# Fitting a minibinder to a Veillonella 3H domain-containing protein

The site on this 3H domain-containing protein from Veillonella posed a mixed chemical problem. Its strands set nonpolar side chains beside charged ones and exposed backbone groups, so a 79-residue minibinder had to cover greasy surface while leaving polar atoms with water or another partner. All structures and binding outcomes described here were computed, not measured.

Target sequence: MRNKERQQTIIRYLAKANAPIAGGELAEMCGVSRPIIVGDIAALRQEGYPILSTPRGYTMTMPGSSSVKRIIVCRHDAARVEEELTTIIAMGGVMYTIGVEHDVYGHIEASLYIRTLEECRQFIEKFASSANQLLSTVSGGVHTHLIGADTPERLSLIIDTLRQKGFLYETVVS

Starting binder sequence: GRLVLVETESEAERRARAFGRRVAREENASSYAVRLMIYDSGDDRMPDFIEAVVVVKFRRKGEKKLRVRELRMKLRRER

Structure prediction before any mutation:
């Protein structure tokens, strides 16, 4: 099987799967050795495909595939909004909404549906020029997002990473 | 934490208000607001339920800093 054809086949398998596929399983499905699959994944990542390596194998987000979602409550200053969004998108997540709490206007929410790093960059420019004024008004740095991913495992990894980086608001008693 | 199940949106609203009052007492809040958000997580492990998230925003007496507490519940899907 030619390299380009094999790589397209891998994309179709990953796009169709609801769970990670082990590298050995991909090798068997494609009729090649596992080292060849490792090289294919590297090439696909270089082309911009959002392939995540997990202990159980490889997984990828597809436009229009089933998604799991979670509302998260974030704390940080406005300077870190770009880092937060970029982290989510780079890990294969989707940002559906951003909500801010305003002392006068209450909850202000925008529907975003950001899926790619280019969409993320475009939003950051718009957000900085428009929503910076709103964020400076509510200066507490508390906001919400509805985020999503293609699997619960990917969503959990995204949330864990946001927690490690200090983005999540956790006053938790539970 | 412990899984909280509610059967109706009305029960979720009641629990949201009660949680807000409890947070206000526990935090000595000068002001607070409660927001209930209901959404479908897409998680098929509990197919009869969707998510209900309560966010309480508040300020402690004498403080300008906005603070948040949350409560997460599962809400049974309507028939």
């Amino acid at each position: 099987m030619r390299n380009k054809e094999r790589q397209q086949t891998i994309i179709r398998y990953l796009a169709k799967a609801n769970a990670p596929i082990a590298g050995g399983e991909l090798a068997e499905m494609c009729g090649v050795s596992r080292p060849i699959i490792v090289g294919d994944i590297a090439a696909l990542r270089q082309e911009g495909y959002p392939i995540l390596s997990t202990p159980r194998g490889y997984t990828m987000t597809m436009p229009g595939s089933s998604s799991v979602k979670r509302i998260i409550v974030c704390r940080h200053d406005a300077a870190r909004v770009e880092e937060e969004l970029t982290t989510i998108i780079a890990m294969g997540g989707v940002m559906y909404t951003i909500g801010v709490e305003h002392d006068v206007y209450g909850h202000i929410e925008a529907s975003l549906y950001i899926r790619t790093l280019e969409e993320c960059r475009q939003f950051i420019e718009k957000f900085a020029s428009s929503a910076n004024q709103l964020l400076s008004t509510v200066s507490g740095g508390v906001h919400t997002h509805l985020i999503g991913a293609d699997t619960p495992e990917r969503l959990s990894l995204i949330i864990d990473t946001l927690r490690q980086k200090g983005f999540l608001y956790e006053t938790v008693v539970s | 934490g412990r899984l909280v199940l509610v059967e109706t949106e009305s029960e979720a609203e009641r629990r949201a208000r009660a949680f807000g009052r409890r947070v206000a007492r526990e935090e000595n809040a000068s002001s607070y607001a409660v927001r209930l958000m209901i959404y479908d997580s897409g998680d098929d492990r509990m197919p009869d339920f969707i998510e209900a998230v309560v966010v309480v925003k508040f300020r402690r007496k004498g403080e300008k800093k906005l603070r948040v507490r949350e409560l997460r519940m599962k809400l049974r899907r309507e028939r």

At the start, binder M37 and Y39 lay against target I71, while binder V55, V68 and E70 gathered around target V73. Each mutant was built on the running best and compared with it.

## The strands facing target V73 and E101

Under K to F at position 57 and E to I at position 70, the interface was predicted to become stronger. On strand 3, F57 gave up lysine's salt bridge to target E101 but still rested against that residue. On strand 4, I70 kept the contact with target V73, plausibly suiting a valine better than a charged glutamate had. Binder K65 also came against target R75, a like charge. Neither replacement was tested alone, and both entered the running best.

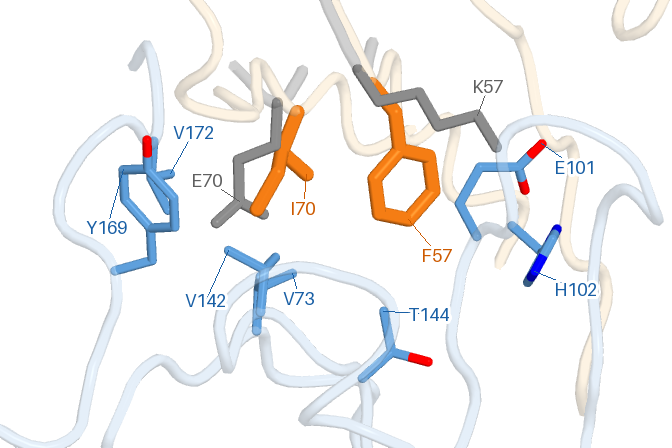
K to F at position 57 and E to I at position 70, with old side chains gray, new ones orange, and target residues, including V73 and E101, blue. In every panel, a dashed line is a polar contact in that particular model; the description keeps to bonds found in a majority of the models.

## The loop after strand 2 and nearby strands

The next mutant combined S to F at position 41, R to V at position 69 and I to K at position 70, and in the model it appeared to impair binding severely. Binder S41 had shared a backbone hydrogen bond with target K69, binder R69 had grazed target T171, and I70 had covered target V73. No reliable pose emerged to show which change mattered.

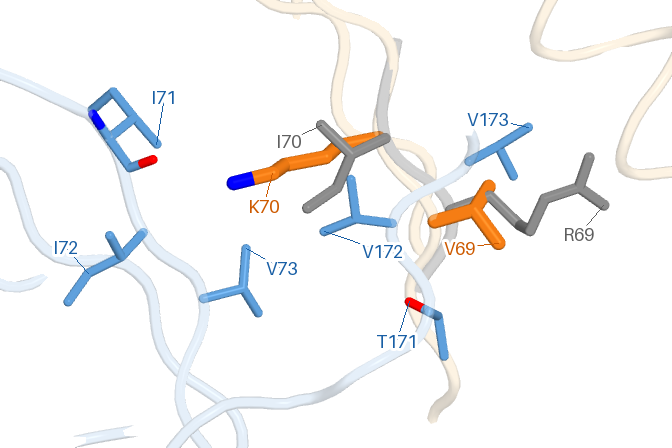
I to K at position 70 and R to V at position 69, laid onto the earlier pose near target V73 and T171.

On its own, S to F at position 41 made for a far worse predicted binder, again without a dependable pose. This replacement was therefore sufficient for a large loss. Phenylalanine can make the same backbone hydrogen bond as serine, so the likely trouble was fitting a bulky ring into this loop.

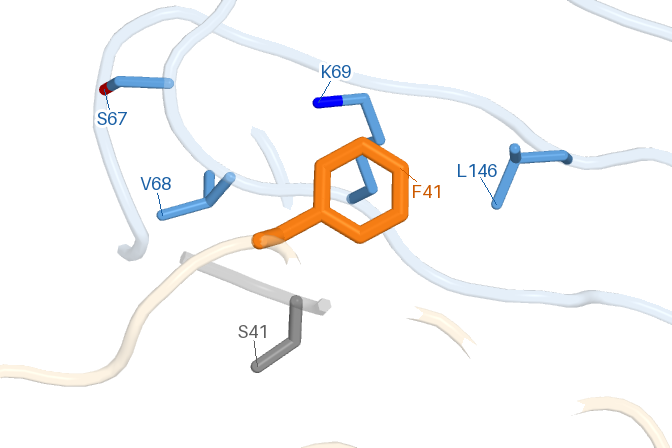
S to F at position 41, laid onto the earlier pose beside target S67, V68, K69 and L146.

With M to L at position 37, S to E at position 41 and G to L at position 42, the computed interface became much weaker, and the binder's placement was uncertain. M37 had lain on target I71, and G42 had skimmed target S67 and V68. Enlarging two small loop residues may have disturbed the backbone pairing with target K69, though the branched leucine at 37 could also have contributed.

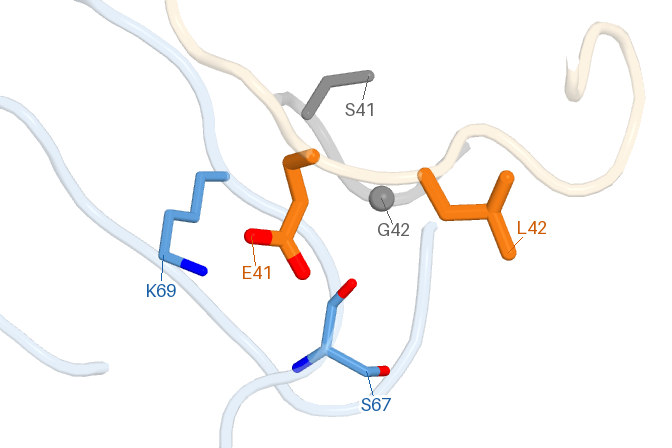
S to E at position 41 and G to L at position 42, laid onto the earlier pose by target S67 and K69.

## Across the binder's sheet

Modeled together, F to H at position 57 and R to P at position 69 appeared to impair binding greatly, leaving no trustworthy pose. Histidine put a smaller, more polar ring where F57 had met target E101. Binder R69 had hardly reached target T171, but proline lacks a backbone NH and may have distorted strand 4 between two contact residues.

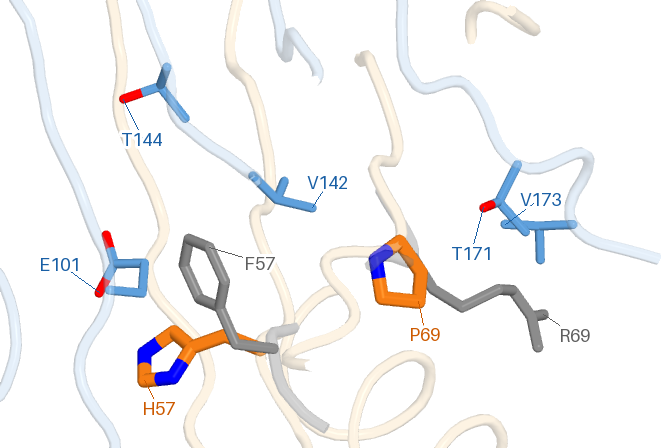
R to P at position 69 and F to H at position 57, with target E101, V142 and T171.

V to Y at position 68 made for a worse binder in the prediction. The tyrosine kept valine's contacts with target V73 and Y169, reached target T171 and hydrogen-bonded to the backbone of target Y169. However, the pose shifted, separating binder I70 from target V73 and binder K65 from target R75. The large ring apparently gained its contacts at its neighbors' expense.

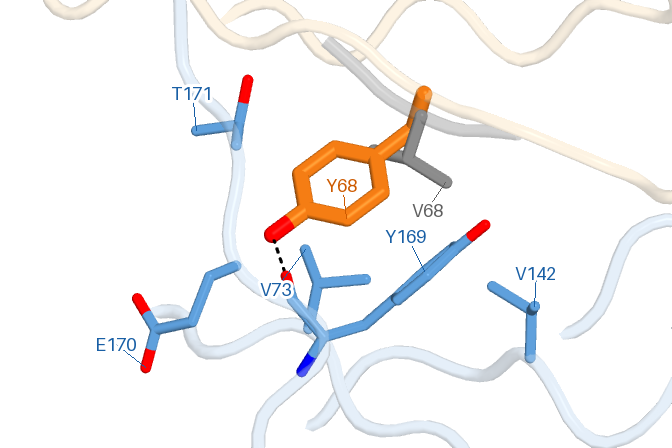
V to Y at position 68, among target V73, Y169 and T171.

Under R to M at position 35 and V to A at position 68, the predicted interface became neither stronger nor weaker, and the running best stood. On strand 2, M35 stayed against target H107 but lost the salt bridge that R35 made to target E101 in the running best. A68 let go of target V73 but still touched target Y169 and formed a backbone hydrogen bond to it. The lost contacts were presumably minor or compensated.

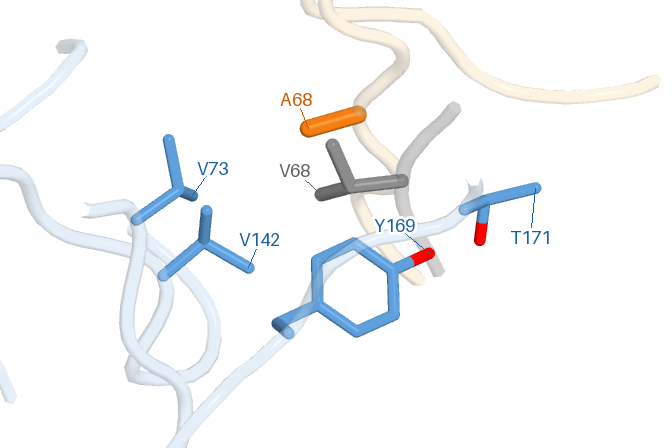
V to A at position 68, near target V73, V142 and Y169.

A mutant with R to E at position 35, D to E at position 43 and R to L at position 72 appeared to impair modeled binding sharply, and could not be placed reliably. Glutamate at 35 may have repelled target E101, the arginine's former partner. R72 had leaned on target R70 and hydrogen-bonded to the backbone of target I71, a bond that leucine's side chain cannot make. D43 had no regular contact.

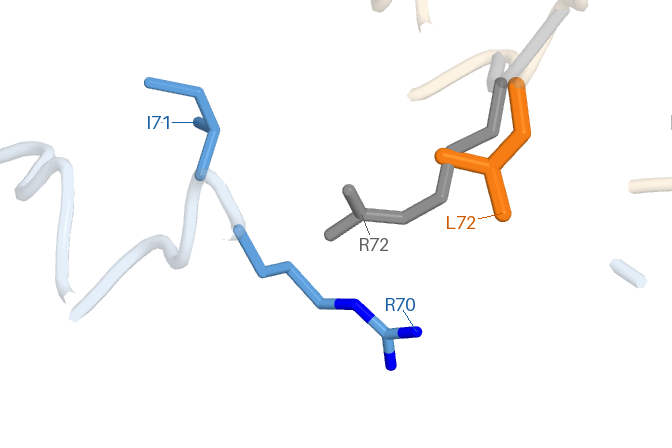
R to L at position 72, laid onto the earlier pose next to target R70 and I71.

Combining A to Y at position 33, Y to E at position 39 and G to L at position 42 made for a far poorer predicted binder with no convincing pose. A33 and G42 had been peripheral, whereas Y39 had spread across target K69, R70, I71 and L146 and hydrogen-bonded to that isoleucine's backbone. Trading this ring for a short acid was a plausible cause, though not an isolated one.

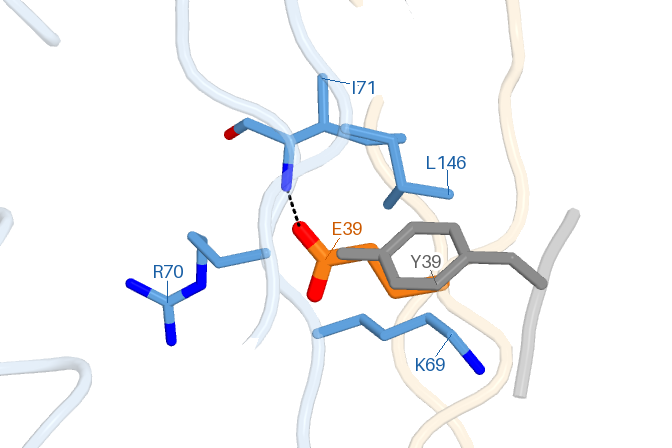
Y to E at position 39, facing target K69, R70, I71 and L146.

## Strand 3 and the flanking loops

With V to I at position 4, V to L at position 55 and K to P at position 65, the interface was predicted to grow stronger. V55 no longer had a steady contact in the running best, and the longer leucine just reached target V73 and T144. P65 made no lasting contact but removed a positive charge from beside target R75. Position 4 stayed off the interface, while binder M37 gained target H107. Better filling and less repulsion may both have helped, and all three replacements were carried forward.

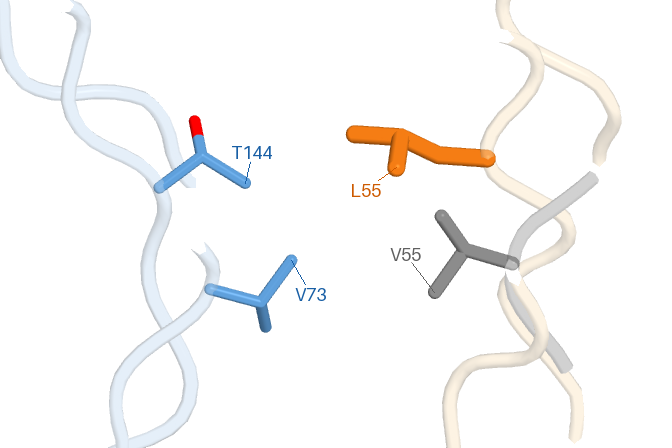
V to L at position 55, opposite target V73 and T144.

When L to Y at position 66 was modeled, it appeared to impair binding heavily. This loop leucine had made a backbone hydrogen bond to target Y169. The larger, more polar tyrosine may not have fitted, but without a credible pose the contacts could not settle the cause.

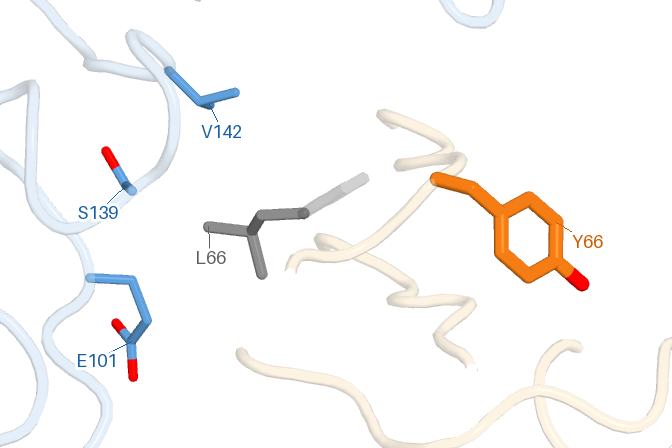
L to Y at position 66, laid onto the earlier pose near target E101, S139 and V142.

D to W at position 40 made for a worse predicted binder. The aspartate had nestled against target N18 and hydrogen-bonded to it, whereas tryptophan only brushed target M62 and K69. A small polar side chain seemed to suit this loop better than a broad ring with little to lie on.

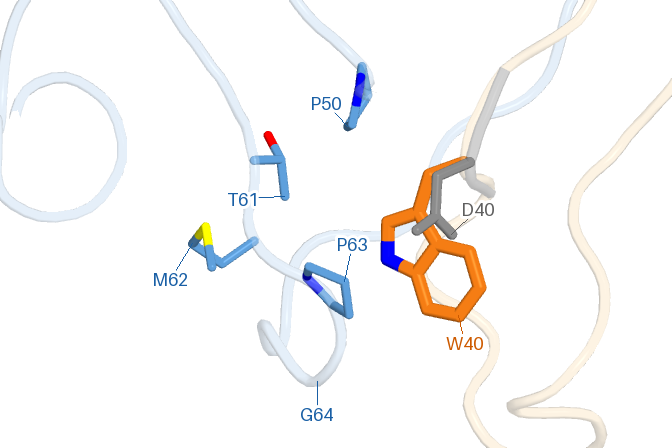
D to W at position 40, with the old binder laid onto the new pose near target T61, M62 and P63.

## The sheet over target R70 and V73

Under F to V at position 19 and R to M at position 72, the computed interface stayed about as strong, and neither replacement was kept. Position 19, in the helix, did not engage the target. M72 merely grazed target V173, giving up the contact with target R70 and the hydrogen bond to target I71. Relief of the repulsion between the two arginines may have offset that loss. The backbone bond to target Y169 also passed from binder L66 to V68.

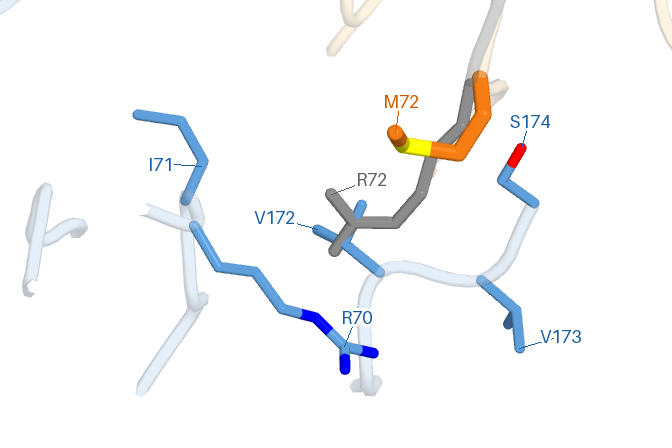
R to M at position 72, with target R70, I71 and V173.

The model of F to Y at position 19, L to A at position 55 and I to L at position 70 suggested impaired binding. Y19 stayed clear of the target and L70 still met target V73, but A55 fell short of target V73 and T144. Binder M37 also lost target H107, and R72 stopped resting on target R70. An underfilled position 55 was one possible explanation among the three changes.

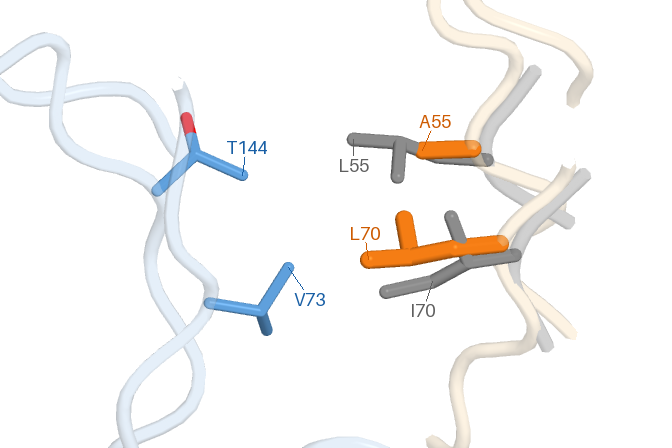
I to L at position 70 and L to A at position 55, beside target V73 and T144.

## Strands 2 and 3 and the loop between them

D to P at position 44 made for a better predicted binder and joined the running best. The aspartate had no consistent partner, whereas proline settled against target P152, in a helix. Its ring probably supplied a small nonpolar contact and may have stiffened the loop. Elsewhere, binder V68 took over from L66 the backbone hydrogen bond to target Y169.

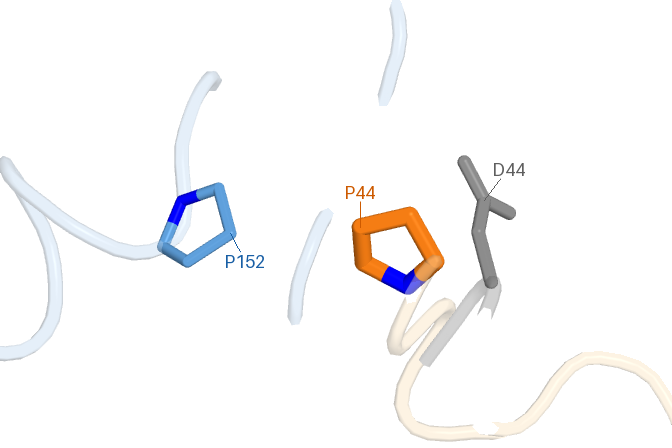
D to P at position 44, next to target P152.

With I to L at position 50, the predicted interface became neither stronger nor weaker. Neither isomer held a contact with the target from this part of strand 3, and the running best kept isoleucine.

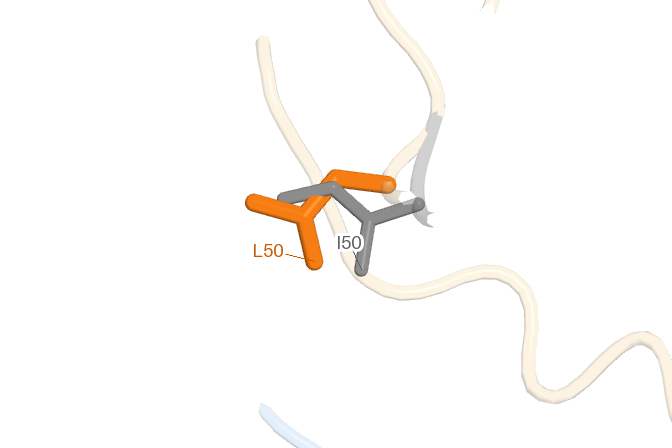
I to L at position 50, with no target residue close enough to draw.

Modeling Y to K at position 39, D to Y at position 40 and I to L at position 70 indicated greatly impaired binding. K39 retained target I71 and L146 and gained a salt bridge to target E109. However, it lost tyrosine's hydrogen bond and its contacts with target K16, K69 and R70. Y40 abandoned aspartate's hold on target K16, A17 and N18, while L70 only skimmed target V73 and the target's tail. Binder V53 gained target I71, but S41 lost its bond to target K69 and binder V68 left target V73. The new contacts apparently could not repay such widespread losses.

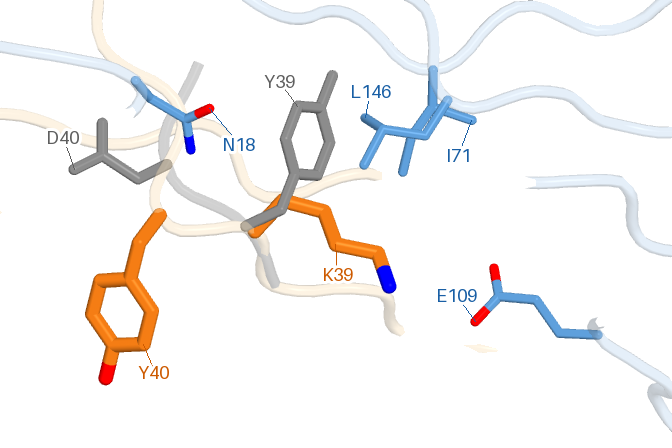
Y to K at position 39 and D to Y at position 40, with the old binder laid onto the new pose near target N18, I71, E109 and L146.

## The whole interface

The best design overall carried I4, P44, L55, F57, P65 and I70. It was predicted to bind far better than the start, with a confidently modeled interface.

Final binder sequence: GRLILVETESEAERRARAFGRRVAREENASSYAVRLMIYDSGDPRMPDFIEAVVLVFFRRKGEKPLRVRILRMKLRRER

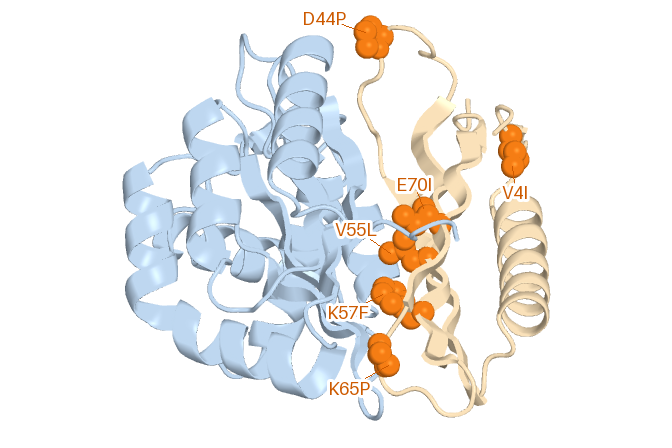
The final complex, with the target pale blue, the binder pale orange and side chains that differ from the start as orange spheres.

The predictions favored a largely nonpolar sheet: binder M37 and Y39 over target I71, binder V68 and I70 on target V73 with L55 nearby, and F57 against target E101 and H107. Around it, binder R35 and R59 formed salt bridges to target E101 and D103, although one mutant lost the first without a net penalty. In the loops, they favored a small polar D40 by target N18, a small S41 pairing with the backbone of target K69, proline at 44 against target P152, and leucine at 66.

They disfavored bulky aromatic rings at binder positions 40, 41, 66 and 68, each tested alone. With less certainty, because these came in combinations, they also disfavored a charge at 39, an acid at 35, leucine at 42, alanine at 55 and proline within strand 4.